# A nanobody against a glutaredoxin domain-containing protein from Suillineae

Target, a glutaredoxin domain-containing protein (possibly one domain of it): MDSKQIQEFVDNSLKDNGLVVFIRTSPSCYFCQQALRFLRQYPELHGKSIDLSETGEQQAIISYLGSLPGSAPTFPRVFANKELIGGYSDLESLGVSGIKAIIQKV

Starting nanobody, numbered sequentially like the target: QVQLQESGGGLVQAGGSLRLSCAASGTIFNVLIMGWYRQAPGKERELVAGILKDESPLYADSVKGRFTISRDNAKNTVYLQMNSLKPEDTAVYYCAVLFGPRRGLPRGEAYWGQGTQVTVSS

Computed backbone of the complex, before any changes:
Amino acid sequence: MDSKQIQEFVDNSLKDNGLVVFIRTSPSCYFCQQALRFLRQYPELHGKSIDLSETGEQQAIISYLGSLPGSAPTFPRVFANKELIGGYSDLESLGVSGIKAIIQKV
Amino acid sequence: QVQLQESGGGLVQAGGSLRLSCAASGTIFNVLIMGWYRQAPGKERELVAGILKDESPLYADSVKGRFTISRDNAKNTVYLQMNSLKPEDTAVYYCAVLFGPRRGLPRGEAYWGQGTQVTVSS
């Protein structure tokens, strides 16, 4: 995929889903597993996980995510209502109630 | 680095009103949410209201139309006007500042006040 296709992939994922978690499983990522557990525990959030290790475009997507304002090259990377909210520690701090409210914000 | 001081809690009858204040000391830039969570005994802490980075307000469904959040940027203070209070609003209310990830700090940070008790009697 070229850089425009990478941007469109990410942007469409954020457009189509209220809660998106970018993860990687190669190399292993402890907090990615914790984020996945969070999504399984709260299916009412309808969170979408995207495993960059399965895309074949891991480096390109990492580069694009790292270019976003306020972003850092860490995983997991969590977006709610198209906004970067952080990683696993931020899911934990916001809690289900905070995440629901952000997703439902008009 | 950030200290939060809540005030304005207390005992009120159902249908009454209270106004909570939270003054923040320290630097408050690039916050994800500044606002209020509450925790009733035996329950998880839950969001009540917050102001997002773009200054738009955010409310839990259970308080929409009854509570109003506002901020005075000159005083680094957030306010929660609570109207039409119900017994189920009884909880400890915590001021919260949640920072998102930043350059040099790839994890967000959360700061919590000590809490203020709100009790709504029948």

All structures here are modelled, and every statement about binding is a prediction from those models rather than a measurement.

## Histidine in place of Ala110

The first step starts from the original nanobody, which is the parent until a variant betters it. Its Ala110, in CDR3, only grazes target Ser93. With histidine there, predicted binding is unchanged, and the parent stays. His110 lies against target Asp90 and Ser93 and hydrogen-bonds to both, while binder Leu58 loses touch with target Lys105. Exposed polar groups already bond to water, so the new bonds may be worth little.

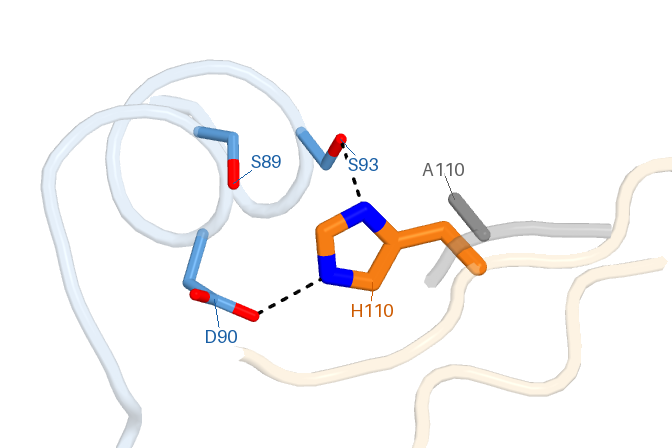
Histidine in place of Ala110 near target Ser89, Asp90 and Ser93, with the old side chain gray, the new one orange and target residues blue. The close-ups each come from a single predicted structure, whose polar contacts are dashed; the description keeps to bonds found in a majority of the models.

## Leucine in place of Pro57

Pro57, in CDR2, has no lasting contact with the target. Leucine leaves predicted binding about where it was and is not kept. It does not reach the target either, although neighboring Ser56 now rests on target Lys105.

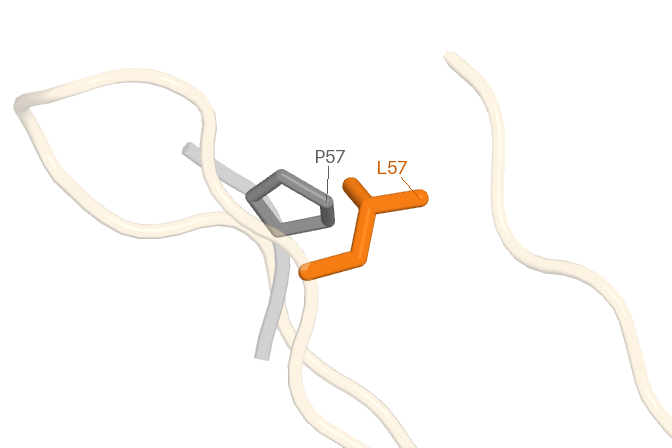
Leucine in place of Pro57, with no target residue near enough to draw.

## Leucine in place of Ile33, arginine in place of Ser56

Ile33, in CDR1, sits against target Leu94 and Ile102, while Ser56, in CDR2, brushes target Lys105. The pair is predicted to diminish binding greatly and is dropped. Leu33 has no stable contact, and Arg56 lies along Lys105. Binder Trp112 reaches target Ser93, but two polar links disappear: the salt bridge from binder Asp54 to Lys105, and the backbone hydrogen bond from binder Gly108 to target Asp90. Either replacement could be responsible.

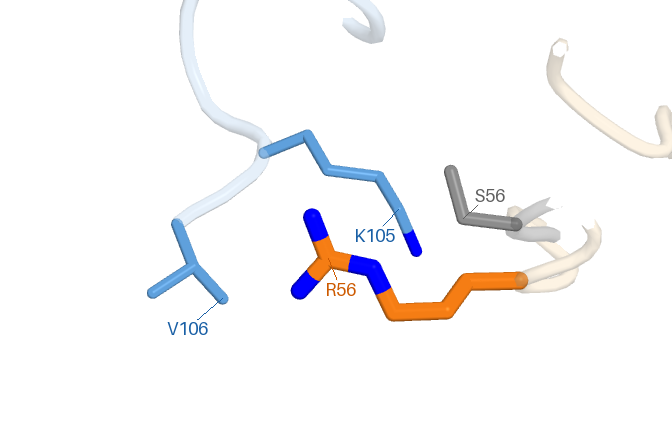
Arginine in place of Ser56, with target Lys105 and Val106.

## Arginine in place of Ser56

This step changes only Ser56, at the edge of target Lys105. Predicted binding is weaker, so the parent stands. Arg56 makes scant contact, and binder Leu52 and Leu58 both come away from Lys105, though binder Lys53 meets target Glu83. In this setting, a long cation beside the lysine may unsettle the packing around it.

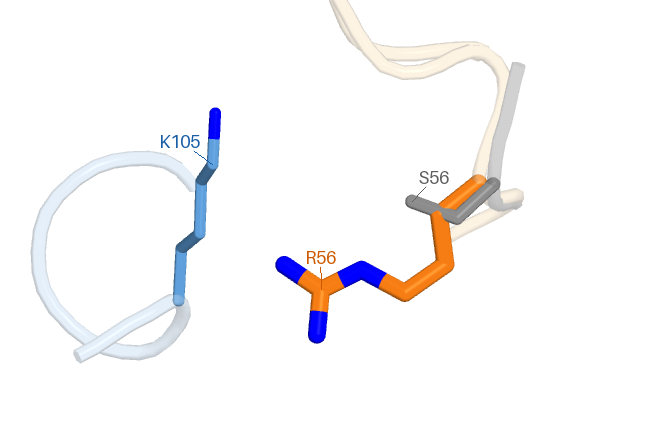
Arginine in place of Ser56 near target Lys105, with the old binder laid onto the new pose.

## Tyrosine in place of Leu58, aspartate in place of Gly100

Leu58, in CDR2, rests on target Ala101 and Lys105; Gly100, in CDR3, makes no regular contact. The result is a large predicted loss, and neither replacement is kept. The complex cannot be modelled with confidence, so there are no contacts to explain the loss.

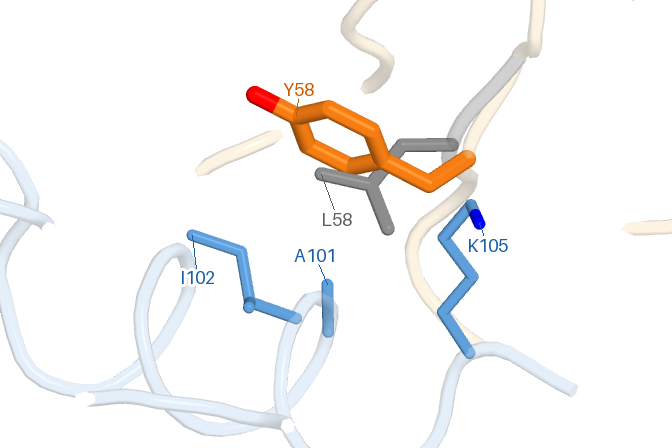
Tyrosine in place of Leu58 near target Ala101, Ile102 and Lys105, with the variant laid onto the parent's pose.

## Arginine in place of Lys53, phenylalanine in place of Leu98

Lys53, in CDR2, has no settled partner, and Leu98, in CDR3, lies against target Ser93 and Leu94. This variant outperforms the parent in silico and becomes the new parent. Arg53 forms a salt bridge with target Glu83, and Phe98 covers the same two helix residues as the leucine did. Arginine's broad charged group may reach the carboxylate more readily, and the ring may fill the helix surface better. Their separate shares are unknown.

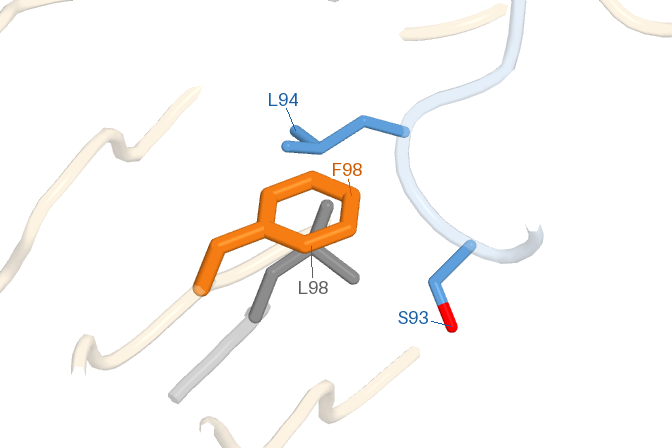
Phenylalanine in place of Leu98, with target Ser93 and Leu94.

## Arginine in place of Ser56, alongside Arg53 and Phe98

In the new parent, Ser56 hydrogen-bonds to target Lys105. With arginine, predicted binding is sharply reduced, and the serine stays. Arg56 lies against Lys105 without that bond, and binder Asp54 loses its salt bridge to the lysine. Binder Leu47 and Pro106 also leave target Gly98 and Thr74, respectively. The cost probably reflects disruption of this parent's polar links to Lys105.

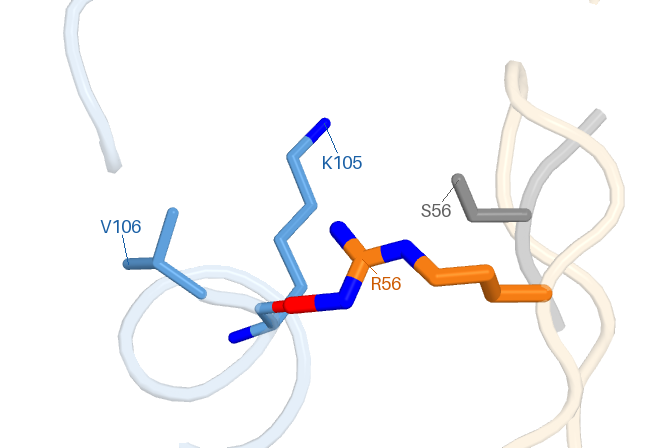
Arginine in place of Ser56 beside target Lys105 and Val106.

## Glutamine in place of Ser56, tyrosine in place of Ala110

Ser56 bonds to target Lys105, and Ala110 skims target Ser93. Together the replacements are predicted to diminish binding markedly, and both are discarded. Gln56 hardly reaches the lysine. Tyr110 presses on target Asp90 and Ser93 and hydrogen-bonds to Asp90, while binder Pro106 shifts from target Thr74 to Ala72. The lost serine bond, the bulky ring or both may be to blame.

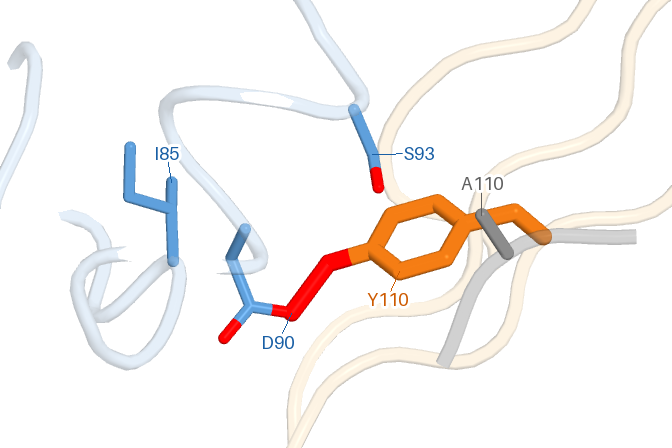
Tyrosine in place of Ala110, with target Ile85, Asp90 and Ser93.

## Glutamine in place of Leu32, aspartate in place of Glu109

Leu32, in CDR1, sits on target strand residues Glu83 and Ile85, while Glu109, in CDR3, lightly touches target Asp90. Predicted binding is far weaker, and the parent is retained. The nanobody takes a different pose, with Gln32 against target Ser93 and Leu94 and the Asp109 backbone bonded to target Ser97. Losing a nonpolar partner for Ile85 may loosen the original arrangement, though neither replacement is tested alone.

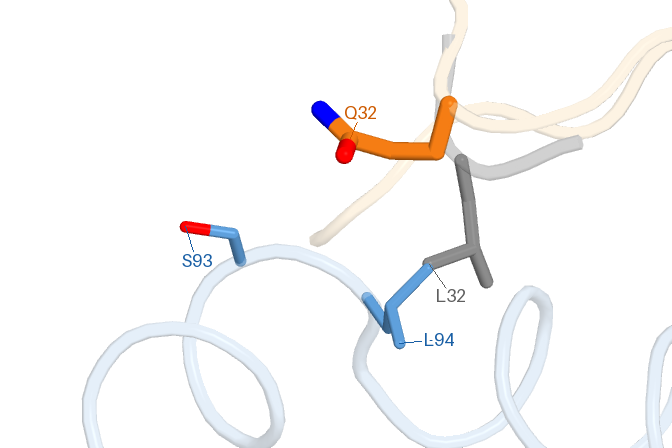
Glutamine in place of Leu32 near target Ser93 and Leu94, with the old binder laid onto the new pose.

## Alanine in place of Gly108

Gly108, in CDR3, hydrogen-bonds through its backbone to target Asp90. Alanine brings a large predicted loss and is set aside. Ala108 touches Asp90 without the bond, and binder Pro106 leaves target Thr74. The loop seems to approach too closely here to carry a methyl group comfortably.

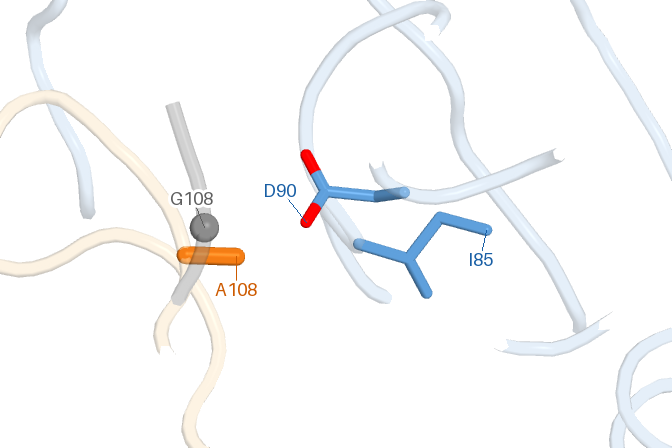
Alanine in place of Gly108, with target Ile85 and Asp90.

## Serine in place of Leu58

In this parent, Leu58 rests on target Ala101. With serine, predicted binding is improved, and the variant takes over as parent. Ser58 only grazes Ala101; binder Ile33 gains contact with target Gly98, and binder Leu32 gives up target Glu83. The contacts offer no clear explanation, but a smaller side chain may let the nanobody settle closer to this helix.

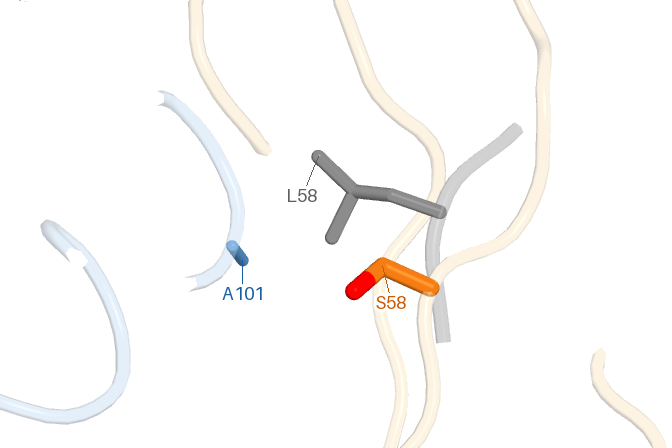
Serine in place of Leu58, with target Ala101.

## Proline in place of Gly100, alanine in place of Gly108

Gly100 now brushes target Leu84 and Ile85, and the Gly108 backbone bonds to target Asp90. The double variant underperforms in silico and is not adopted. Pro100 skims target Glu83 and Leu84, while Ala108 lies against Asp90 and keeps the bond. Binder Leu52 and Pro106 gain target Ile102 and Ala72, respectively, but binder Ile33 loses target Gly98 and binder Pro101 loses target Gly86. Removing two glycines may restrict the shape of CDR3 even when that bond survives.

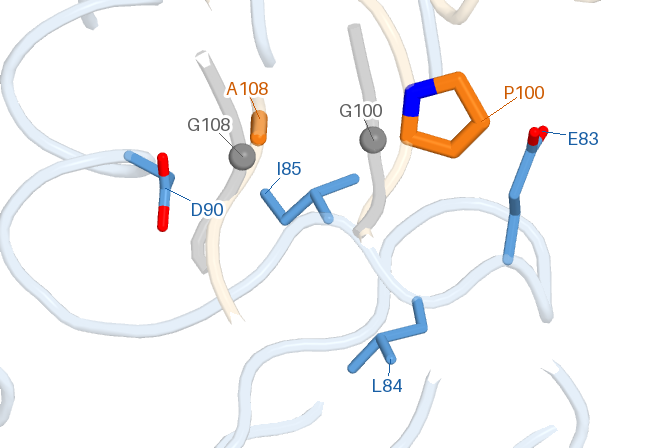
Proline and alanine in place of Gly100 and Gly108, with target Glu83, Leu84, Ile85 and Asp90.

## Threonine in place of Pro106, serine in place of Ala110

Pro106, in CDR3, lies on Thr74 in a target loop, and Ala110 just reaches target Ser93. Predicted binding is essentially unchanged, so the parent remains. Thr106 hydrogen-bonds to Thr74, Ser110 stays marginal, and binder Pro101 loses target Gly86. Trading packing for a hydrogen bond appears to come out about even.

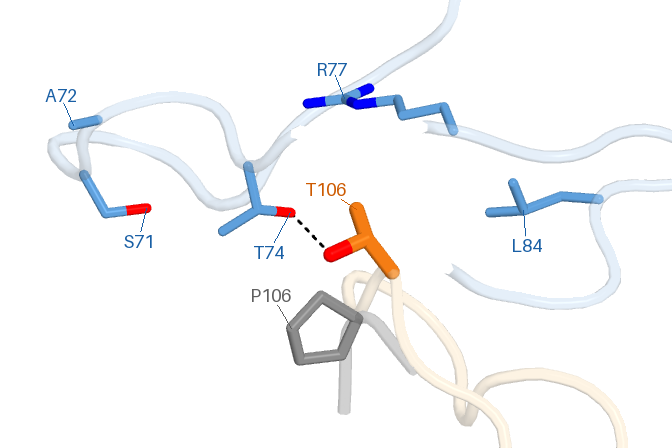
Threonine in place of Pro106, with target Ser71, Ala72, Thr74, Arg77 and Leu84.

## Glycine in place of Pro101, lysine in place of Arg107

In CDR3, Pro101 covers target Leu84, Ile85 and Gly86, while Arg107 lightly touches target Thr74, Gly86, Gly87, Ser89 and Asp90. A large predicted loss follows, and the pair is dropped. Gly101 makes a backbone-to-backbone hydrogen bond with Leu84, and Lys107 grazes only Gly86, Ser89 and Asp90. That bond probably cannot make up for proline's nonpolar surface and rigidity, although the lysine may contribute to the loss.

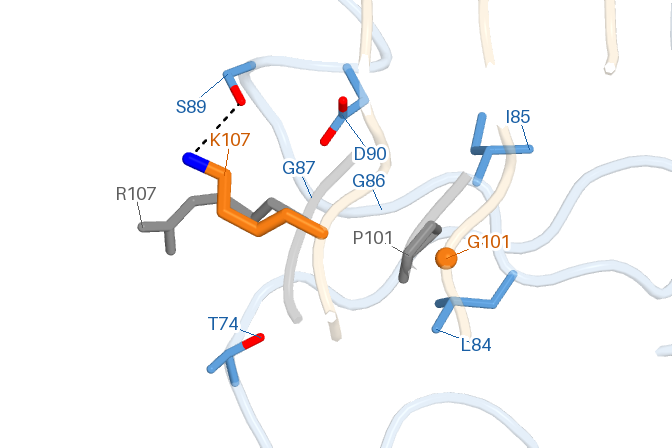
Glycine and lysine in place of Pro101 and Arg107, with target Thr74, Leu84, Ile85, Gly86, Gly87, Ser89 and Asp90.

## Arginine in place of Ser56, alongside Ser58

In the current parent, Ser56 has no consistent target contact. Arginine makes no appreciable difference to predicted binding and is not carried forward. It rests on Val106, the target's last residue. Its effect seems to depend on context: here it lies beyond Lys105 and displaces no existing contact.

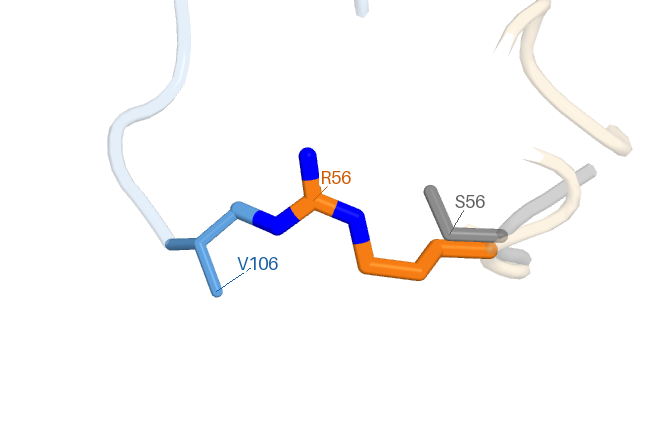
Arginine in place of Ser56, with target Val106.

## Alanine in place of Gly108, alongside Ser58

Gly108 still offers its backbone to target Asp90. Alanine is predicted to diminish binding, and glycine stays. Contact with Asp90 remains but the hydrogen bond goes, while binder Asp54 gains contact with target Lys105. All three Ala108 variants fare worse than their parents, with or without the bond, which suggests crowding or backbone strain.

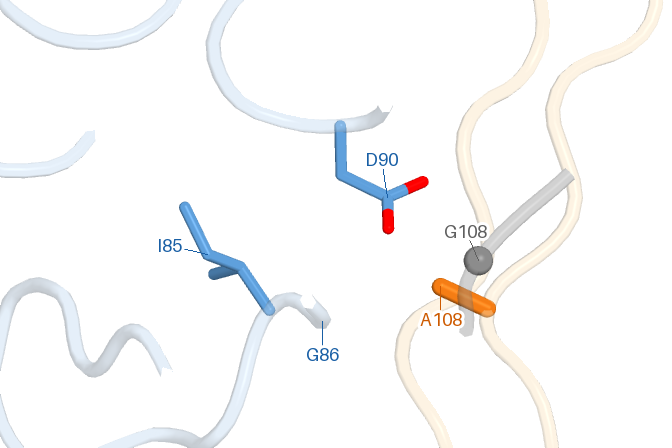
Alanine in place of Gly108, with target Ile85, Gly86 and Asp90.

## Tyrosine in place of Ala110

This step changes only Ala110, which skims target Ser93. Predicted binding is greatly reduced, and the parent is kept. No reliable pose emerges, so contacts cannot explain the result. Since histidine and serine variants are tolerated and both tyrosine variants lose, the larger ring may exceed the available room.

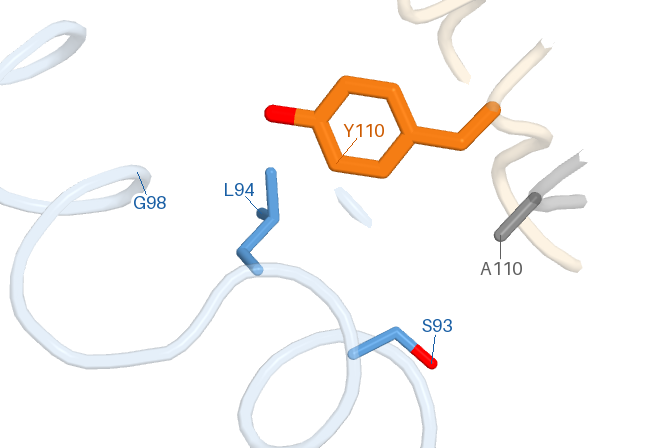
Tyrosine in place of Ala110, with target Ser93, Leu94 and Gly98.

## Tyrosine in place of Leu52, glycine in place of Ser58

Leu52, in CDR2, lies against target Ala101 and Lys105, and Ser58 brushes Ala101. The variant underperforms badly in silico and is discarded. Tyr52 keeps both contacts and hydrogen-bonds to the Ala101 backbone, while Gly58 falls out of contact. Binder Leu32 regains target Glu83, but binder Ile33 loses target Gly98. The ring may prop the nanobody away from the helix, or glycine may loosen CDR2.

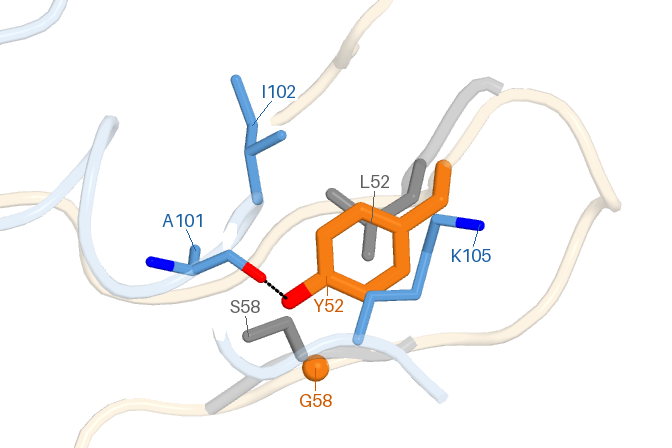
Tyrosine and glycine in place of Leu52 and Ser58, with target Ala101, Ile102 and Lys105.

## Tyrosine in place of Leu52, lysine in place of Arg53

Leu52 rests on target Ala101 and Lys105, and Arg53 forms the salt bridge with target Glu83. Predicted binding is much weaker, so the parent stands. The pose is too uncertain to assign contacts. Tyr52 is common to this large loss and the previous one, which casts suspicion on it, but it is never tested alone.

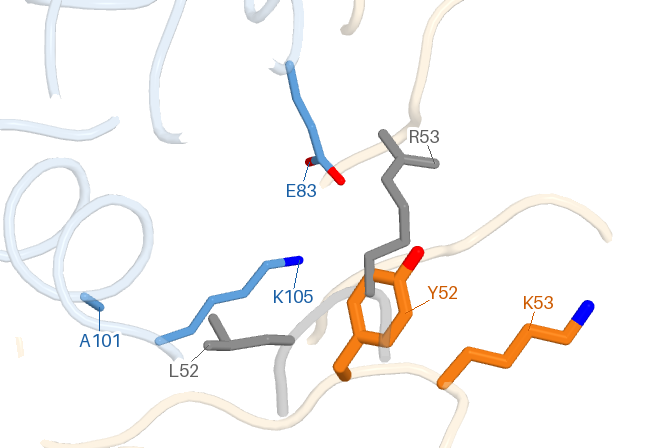
Tyrosine and lysine in place of Leu52 and Arg53 near target Glu83, Ala101 and Lys105, with the variant laid onto the parent's pose.

## The resulting design

The best design carries arginine in place of Lys53, serine in place of Leu58 and phenylalanine in place of Leu98. Its predicted binding is far stronger than that of the starting nanobody, and its interface is modelled with confidence.

Final sequence: QVQLQESGGGLVQAGGSLRLSCAASGTIFNVLIMGWYRQAPGKERELVAGILRDESPSYADSVKGRFTISRDNAKNTVYLQMNSLKPEDTAVYYCAVFFGPRRGLPRGEAYWGQGTQVTVSS

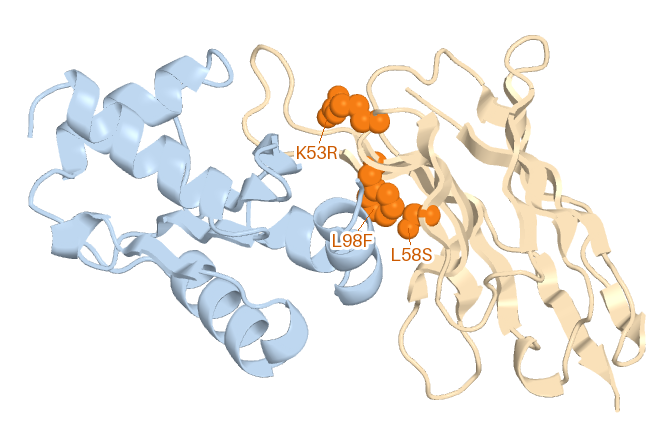
The final complex, with the target pale blue, the binder pale orange and the side chains that differ from the start as orange spheres.

## What this target wants from a binder

The predictions favor nonpolar side chains across the target's strand and adjoining helices. Binder Leu32 and Pro101 cover target Ile85, with the proline extending over Leu84 and Gly86. Binder Phe98 lies on target Ser93 and Leu94, Ile33 on target Gly98 and Ile102, and Leu52 on target Ala101 and Lys105. At binder position 58, small serine is favored over leucine.

Polar links complete the modelled interface. Binder Arg53, which arrives together with Phe98, pairs with target Glu83, and the backbone of binder Gly108 bonds to target Asp90. From the framework, Tyr37 bonds to the backbone of target Leu94, the Leu47 backbone to target Ser97, and Glu44 to target Tyr42; none of these three is varied. Target Thr74 appears to accept either proline or threonine at binder position 106.

The predictions argue against even a methyl group at binder position 108, and against tyrosine at 110 and probably 52. Arginine at 56 is neutral at best. Variants that give up Leu32, Ile33 or Pro101 all fare poorly, though each carries a second replacement. Extra hydrogen bonds alone do not signal a predicted gain here, and preserving the close fit appears to matter more.